# Editing a minibinder against a DUF86 domain-containing protein

The target was a DUF86 domain-containing protein from Paenibacillaceae.

Target sequence: MKKIDVNKTLEEIDGEVWDDPGKTTKLIRTCHELRKVPLKDLTADNLRLMIGQKLNLEHLVPLALGILAKDPFVETQFYRGDLLAYVLKNTNEEFWNQHHDLYLELDEVMSVVKQTFEELSPLLNHFNPYQIE

Starting binder sequence: GLEALRIEIYQLFDELYRVSQQLRDAALRFQRTGAGQAEARRLHAQVQDLFDRWFAGMARFVDLFQEQQRNQ

Computed backbone of the complex, before any changes:
């Protein structure tokens, strides 16, 4: 896995300095501003917003997965789980094939999601009052 | 619209979490006593349905949000 220096900005990492977008939506203007924020200072909502625009996925998805590893159901602006939903919807098979180590992190996040709601599901079929654990 | 879907997703998650706690309690009772397997299985089916609906709603929200942005 490649290390990401979270003290750097996206602008510093990819070497691109975007010009002022002029008149545009608040969403687009915010994306421009967030490229100048050190990665360590980006919030979950910042990540959701930029991932929704498919910006810098190779650098922002790892940060989002770090947050999701602690709470897959984090709510940013819309609903519980919206960061997870945005990661899933704005990535594709090619991204995960190119970043297999990140796919393993996602798989663990999804395992937690399923275990949260079906944790004892296997026990529904295995009544065993004499089992010693 | 988007707001109605957002509220539905929120309600589905709250219900999913609540029913999942009921399932956990029923499964533990079944494991210890052998009683209540049918109840536990019904709750499990309900959890699966709520999860599928919650997950699909989340995915649909992203699609609708992006579609709405492109139409501006």

Every structure and every effect on binding described here was computed, not measured.

## F61H

F61H was flagged as raising predicted affinity over the starting design. On the binder's second helix, histidine lay against target F78 and Y79 just as phenylalanine had, while binder M58 lost its backbone hydrogen bond to Y79. The smaller, more polar ring evidently fitted, though the contacts did not explain the gain. This mutant became the current lead.

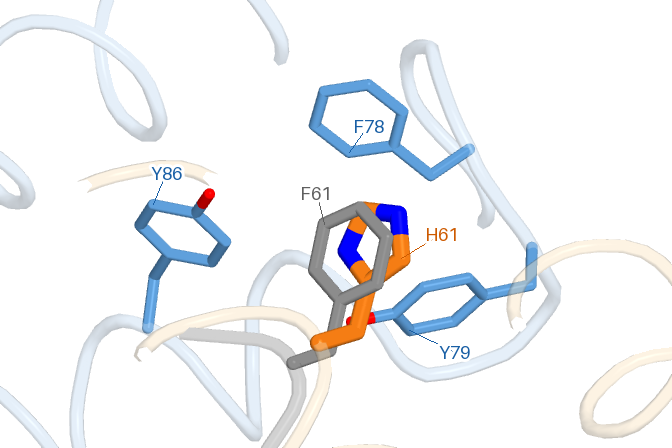
F61H beside target F78, Y79 and Y86, with the old side chain gray, the new one orange and target residues blue. In every panel, a dashed line is a polar contact in that particular model; the description keeps to bonds found in a majority of the models.

## I9W

Introducing I9W gave far looser predicted binding than the current lead's. The isoleucine, on the first helix, had rested against target Y79, but with tryptophan the binder could not be placed reliably. The bulky double ring was probably too large for this spot.

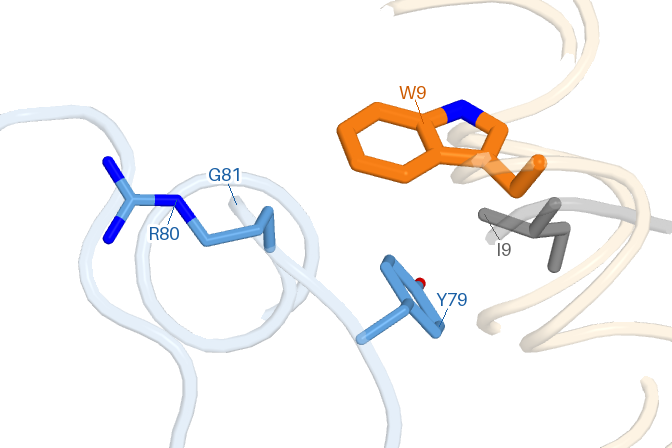
I9W beside target Y79, R80 and G81.

## Y10W+A40V+V62A

The computed effect of Y10W+A40V+V62A, judged against the current lead, was a reduction in binding. Binder Y10 had touched target Y79 and hydrogen-bonded to E75, whereas neither W10 nor V40 found a lasting partner. A62 still met target Y86 and K89 but fell short of A85, and binder Q66 lost its hydrogen bonds to target G52 and N90. Any of these losses could have contributed.

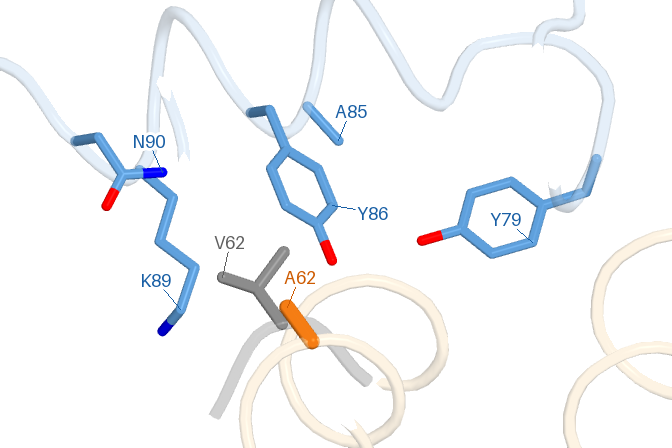
V62A among target Y79, A85, Y86, K89 and N90.

## R6Y+R24E+F30L

The R6Y+R24E+F30L mutant's modelled affinity appeared far lower than the current lead's. Binder Y6 leaned on target F78 and Y79 but lacked arginine's hydrogen bond to the F78 backbone. R24E removed a salt bridge with target E119, plausibly turning attraction into repulsion. L30 gave up target F127 and only grazed L124.

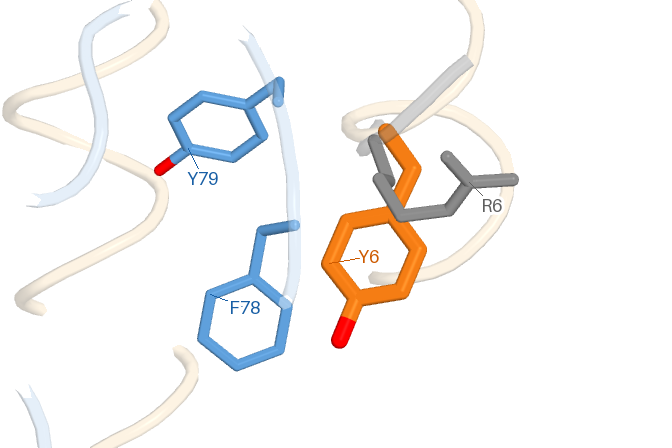
R6Y beside target F78 and Y79.

## F30Y

Modelling suggested that with F30Y the binder roughly retained its affinity. Phenylalanine, late in the first helix, had rested on target F127, while tyrosine made no consistent contact. That aromatic pairing therefore seemed to contribute little, and the current lead stayed in place.

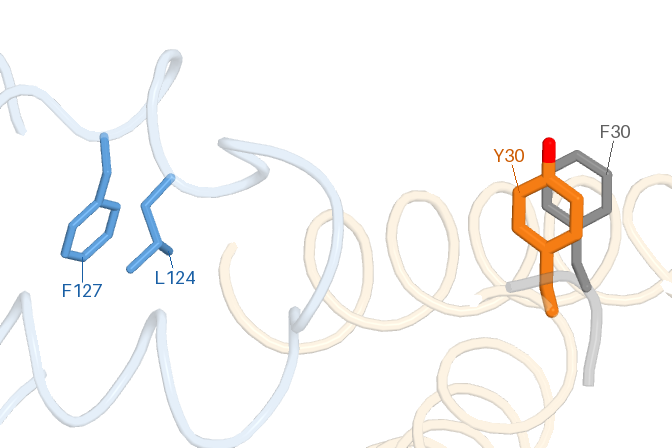
F30Y near target L124 and F127.

## Q37R

Q37R registered as flat in predicted affinity. The glutamine, on the second helix, had only brushed target F127, and arginine found no regular partner. Binder H61 gained a hydrogen bond to target Y79 and binder H44 lost touch with target L124, with no clear net effect.

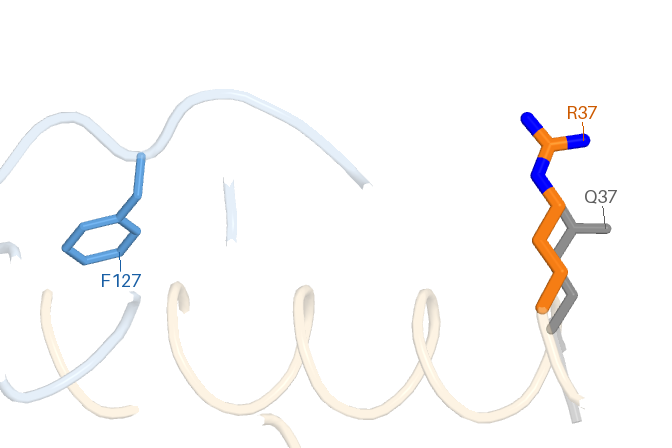
Q37R near target F127.

## A27F+Q37M+W54E

When A27F+Q37M+W54E went in, predicted binding became much looser, and no trustworthy bound arrangement emerged. Binder W54 had lain against target F73, a nonpolar ring poorly suited to a glutamate neighbour. A27 had skimmed target L120 and L124, where phenylalanine may have lacked room, and Q37 had been marginal. The edits' separate costs remained unknown.

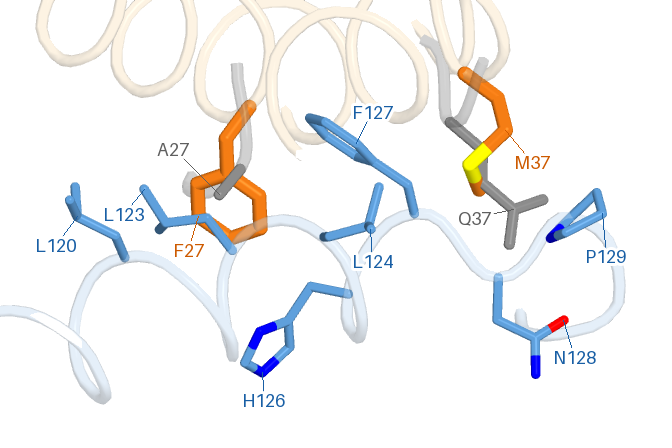
A27F and Q37M near target residues including L120, L123, L124 and F127.

## L23V

Against the current lead, the computed effect of L23V on binding was neutral. Leucine on the first helix had nestled against target L124, while the shorter valine only just reached L120 and L124. A smaller hydrophobic side chain apparently sufficed, but the edit was not kept.

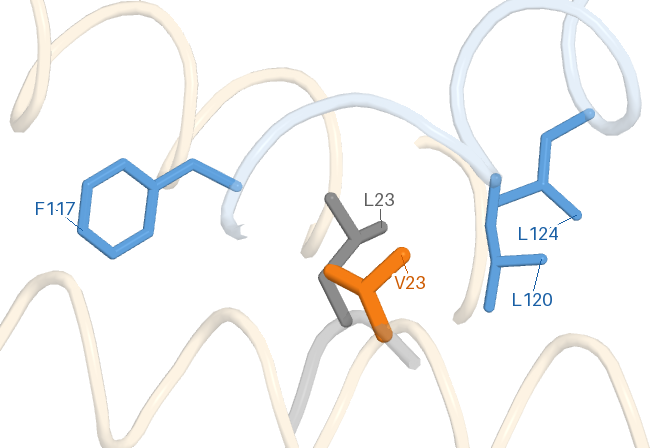
L23V beside target F117, L120 and L124.

## F55H

The F55H mutant seemed to have lower predicted affinity than the current lead. Phenylalanine on the second helix had sat against target L88 and M110, and histidine held on to neither. These greasy side chains probably preferred the larger, nonpolar ring. New contacts from binder Y17, L23 and Q31 did not make up the difference.

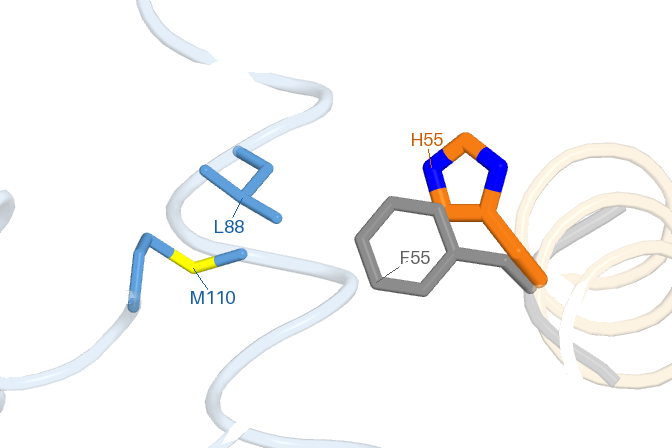
F55H beside target L88 and M110.

## L16I+F30M+Q48E

Modelling indicated that L16I+F30M+Q48E cost the binder a great deal of affinity. Binder L16 had met target F117, which isoleucine, branching closer to the backbone, no longer engaged. M30 preserved the contact with target F127, and position 48 had no stable partner before or after. L16I was thus a plausible cause, although no mutant tested it alone.

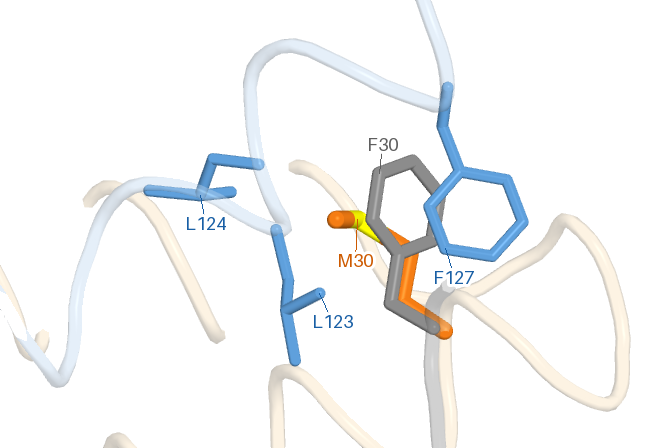
F30M beside target L123, L124 and F127.

## F13Y

For F13Y, predicted affinity came back level. Tyrosine kept this first-helix position against target F73 and R80 and also reached F117. The site seemed to accept either aromatic ring, with no clear benefit from the hydroxyl, so the current lead kept phenylalanine.

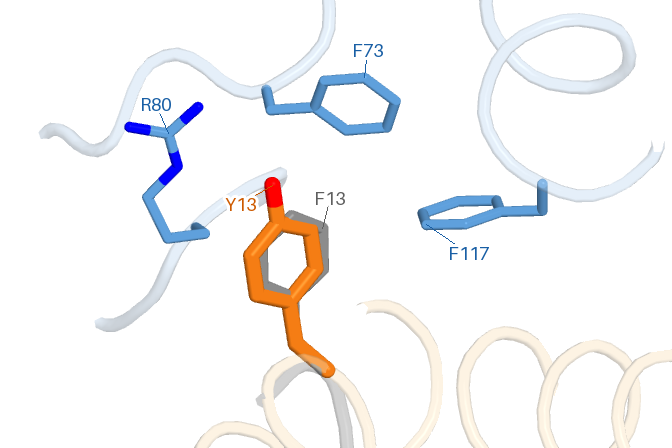
F13Y among target F73, R80 and F117.

## A40I+A59V+D63E

Adding A40I+A59V+D63E loosened predicted binding. On the second helix, V59 made fuller contact with target K89 and E63 preserved the salt bridge to it, while I40 lost alanine's faint contact with target L124. Binder H44 and F55 also came away from target L124 and M110, respectively. The larger side chains may together have nudged the helix out of position.

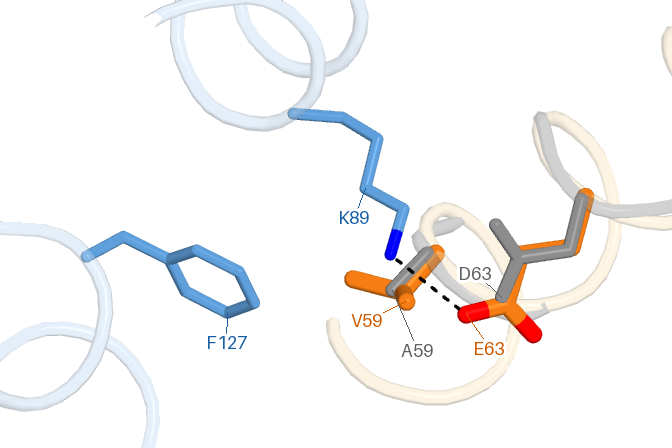
D63E and A59V, with target K89 and F127.

## L28M+F30A+A40G

The modelled effect of L28M+F30A+A40G on binding was neutral relative to the current lead. None of the new residues engaged the target consistently, so the contact with target F127 disappeared, along with these positions' light touches on L120, L123 and L124. They were probably peripheral, though a new contact between binder Y17 and target T116 may have offset a loss.

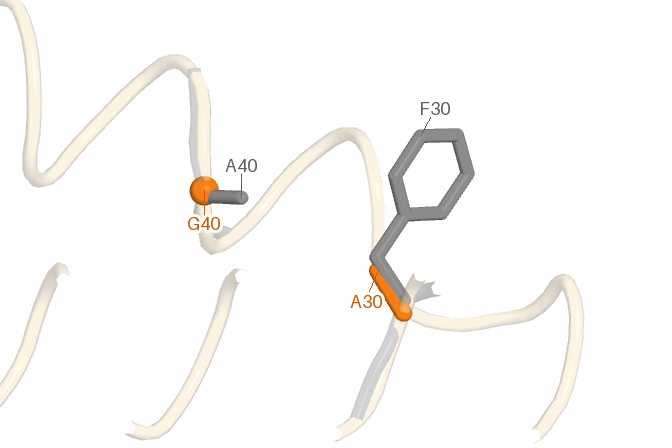
F30A and A40G, with the old binder laid onto the new pose and no target residue close enough to draw.

## F13D

Compared with the current lead, the F13D mutant's computed affinity looked far lower. Aspartate formed a salt bridge with target R80 but abandoned F73, and binder R6 lost its hydrogen bond to the target F78 backbone. Since tyrosine had been tolerated, position 13 seemed to need a broad ring surface that a charge pair could not replace.

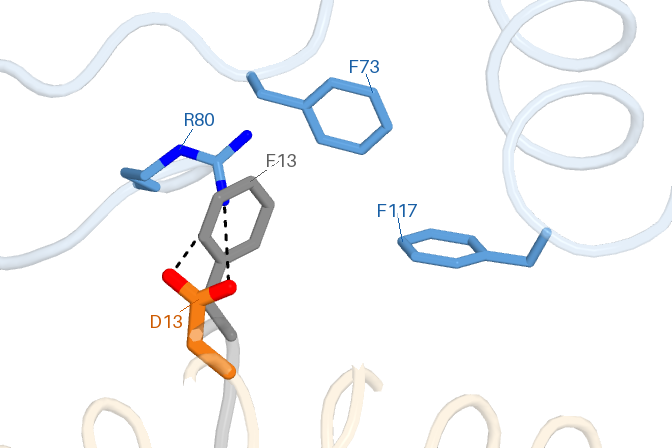
F13D among target F73, R80 and F117.

## R41W

Modelling suggested that the binder held its affinity after R41W. Arginine on the second helix had grazed target N128 and P129, whereas tryptophan settled against L124. The added hydrophobic contact brought no evident advantage, and the edit was not carried forward.

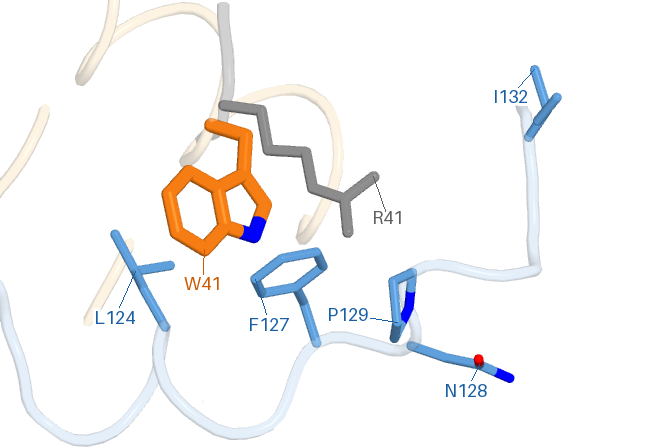
R41W near target L124, F127, N128, P129 and I132.

## L16G+M58W+F65Y

L16G+M58W+F65Y was flagged with a steep fall in predicted affinity, and the binder's placement became uncertain. Binder L16 had contacted target F117, M58 had fitted against Y79, G81 and A85, and F65 had met L27 and F78. Glycine removes a side chain and tends to destabilize helices, while tryptophan may have overfilled the flexible methionine's niche. No single edit could be blamed.

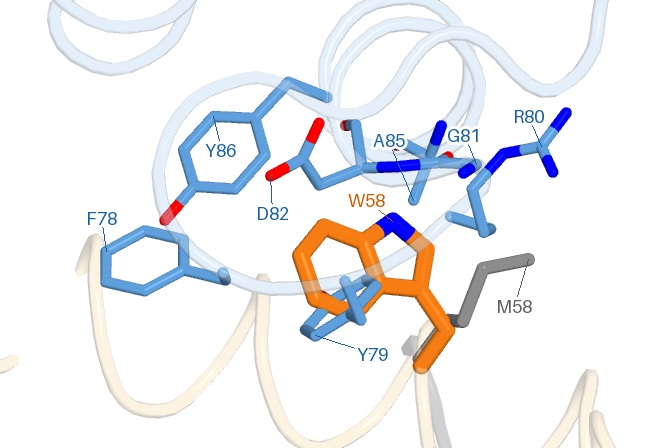
M58W laid onto the earlier design's pose, among target residues including Y79, G81 and A85.

## F30L

With F30L introduced alone, predicted binding held steady. Leucine maintained the contact with target F127, again suggesting an undemanding position. By inference, the large loss from R6Y+R24E+F30L had more to do with replacing one or both arginines.

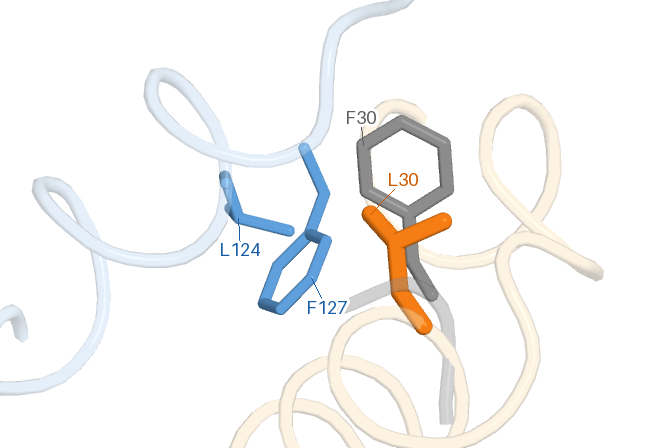
F30L near target L124 and F127.

## Y10E+F30Y+H44F

Judged against the current lead, the computed effect of Y10E+F30Y+H44F was an improvement in binding, and all three edits were carried forward. Binder E10 stayed against target Y79 and exchanged tyrosine's hydrogen bond to E75 for a salt bridge with R80 and a hydrogen bond to its backbone. Binder D14 also paired with R80. In return, E10 sat near the like-charged target E75, and binder R6 lost its hydrogen bond to the F78 backbone.

On the second helix, F44 covered target S121 as well as L124, while Y30, on the first, left F127 and merely brushed L124. Both the charge pairing and the more hydrophobic residue at 44 could have helped, but neither was isolated.

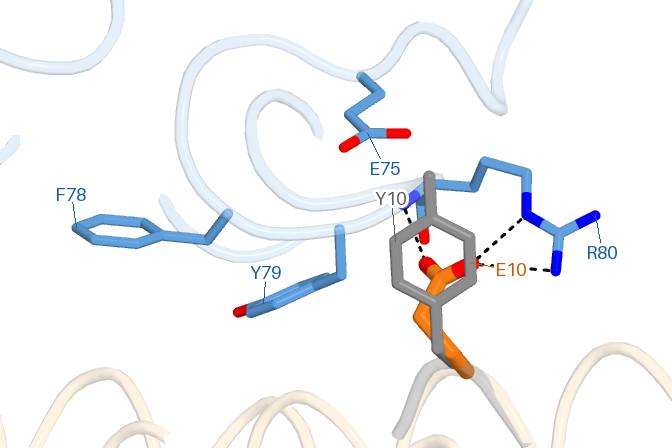
Y10E beside target E75, F78, Y79 and R80.

## F13Y+M58Y+D63Q

The F13Y+M58Y+D63Q mutant's predicted affinity appeared far below the current lead's, with no dependable model of the complex. F13Y had been harmless in the previous lead, which cast suspicion on its companions. Tyrosine at 58 may have crowded target Y79, G81 and A85, and glutamine at 63 lacked the charge for a salt bridge with target K89.

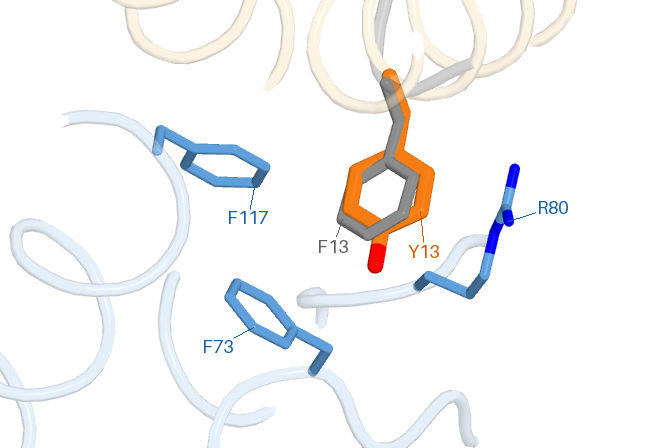
F13Y laid onto the earlier design's pose, beside target F73, R80 and F117.

## The final design and what this target wants

The best design overall was Y10E+F30Y+H44F+F61H, which had a confidently modelled interface and better predicted binding than the start.

Final binder sequence: GLEALRIEIEQLFDELYRVSQQLRDAALRYQRTGAGQAEARRLFAQVQDLFDRWFAGMARHVDLFQEQQRNQ

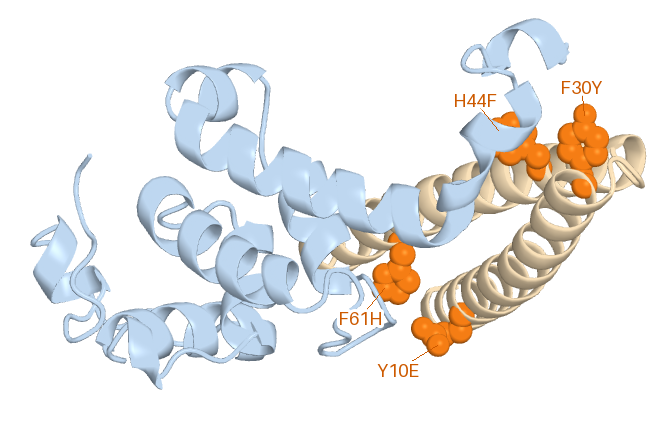
The final complex, with the target pale blue, the binder pale orange and side chains that differ from the start as orange spheres.

The predictions favored a closely fitted hydrophobic core spanning both binder helices. Single edits supported an aromatic ring at 13 against target F73 and R80, a nonpolar ring at 55 against L88 and M110, and a modestly sized aliphatic side chain at 9 against Y79. Combined edits suggested, less directly, keeping binder L16 on target F117, W54 on F73, and the slender M58 beside G81 and A85.

Around that core, they favored complementary charges: binder E10 and D14 facing target R80, R24 facing E119, and D63 facing K89. Histidine suited position 61 beside target F78 and Y79, and phenylalanine at 44, over S121 and L124, belonged to the best combination.

The changes to avoid were extra bulk at 9 and probably 58, an acid at 13, and a polar ring at 55. Edits at 23, 30, 37 and 41, near target L124 and F127, made little predicted difference on their own.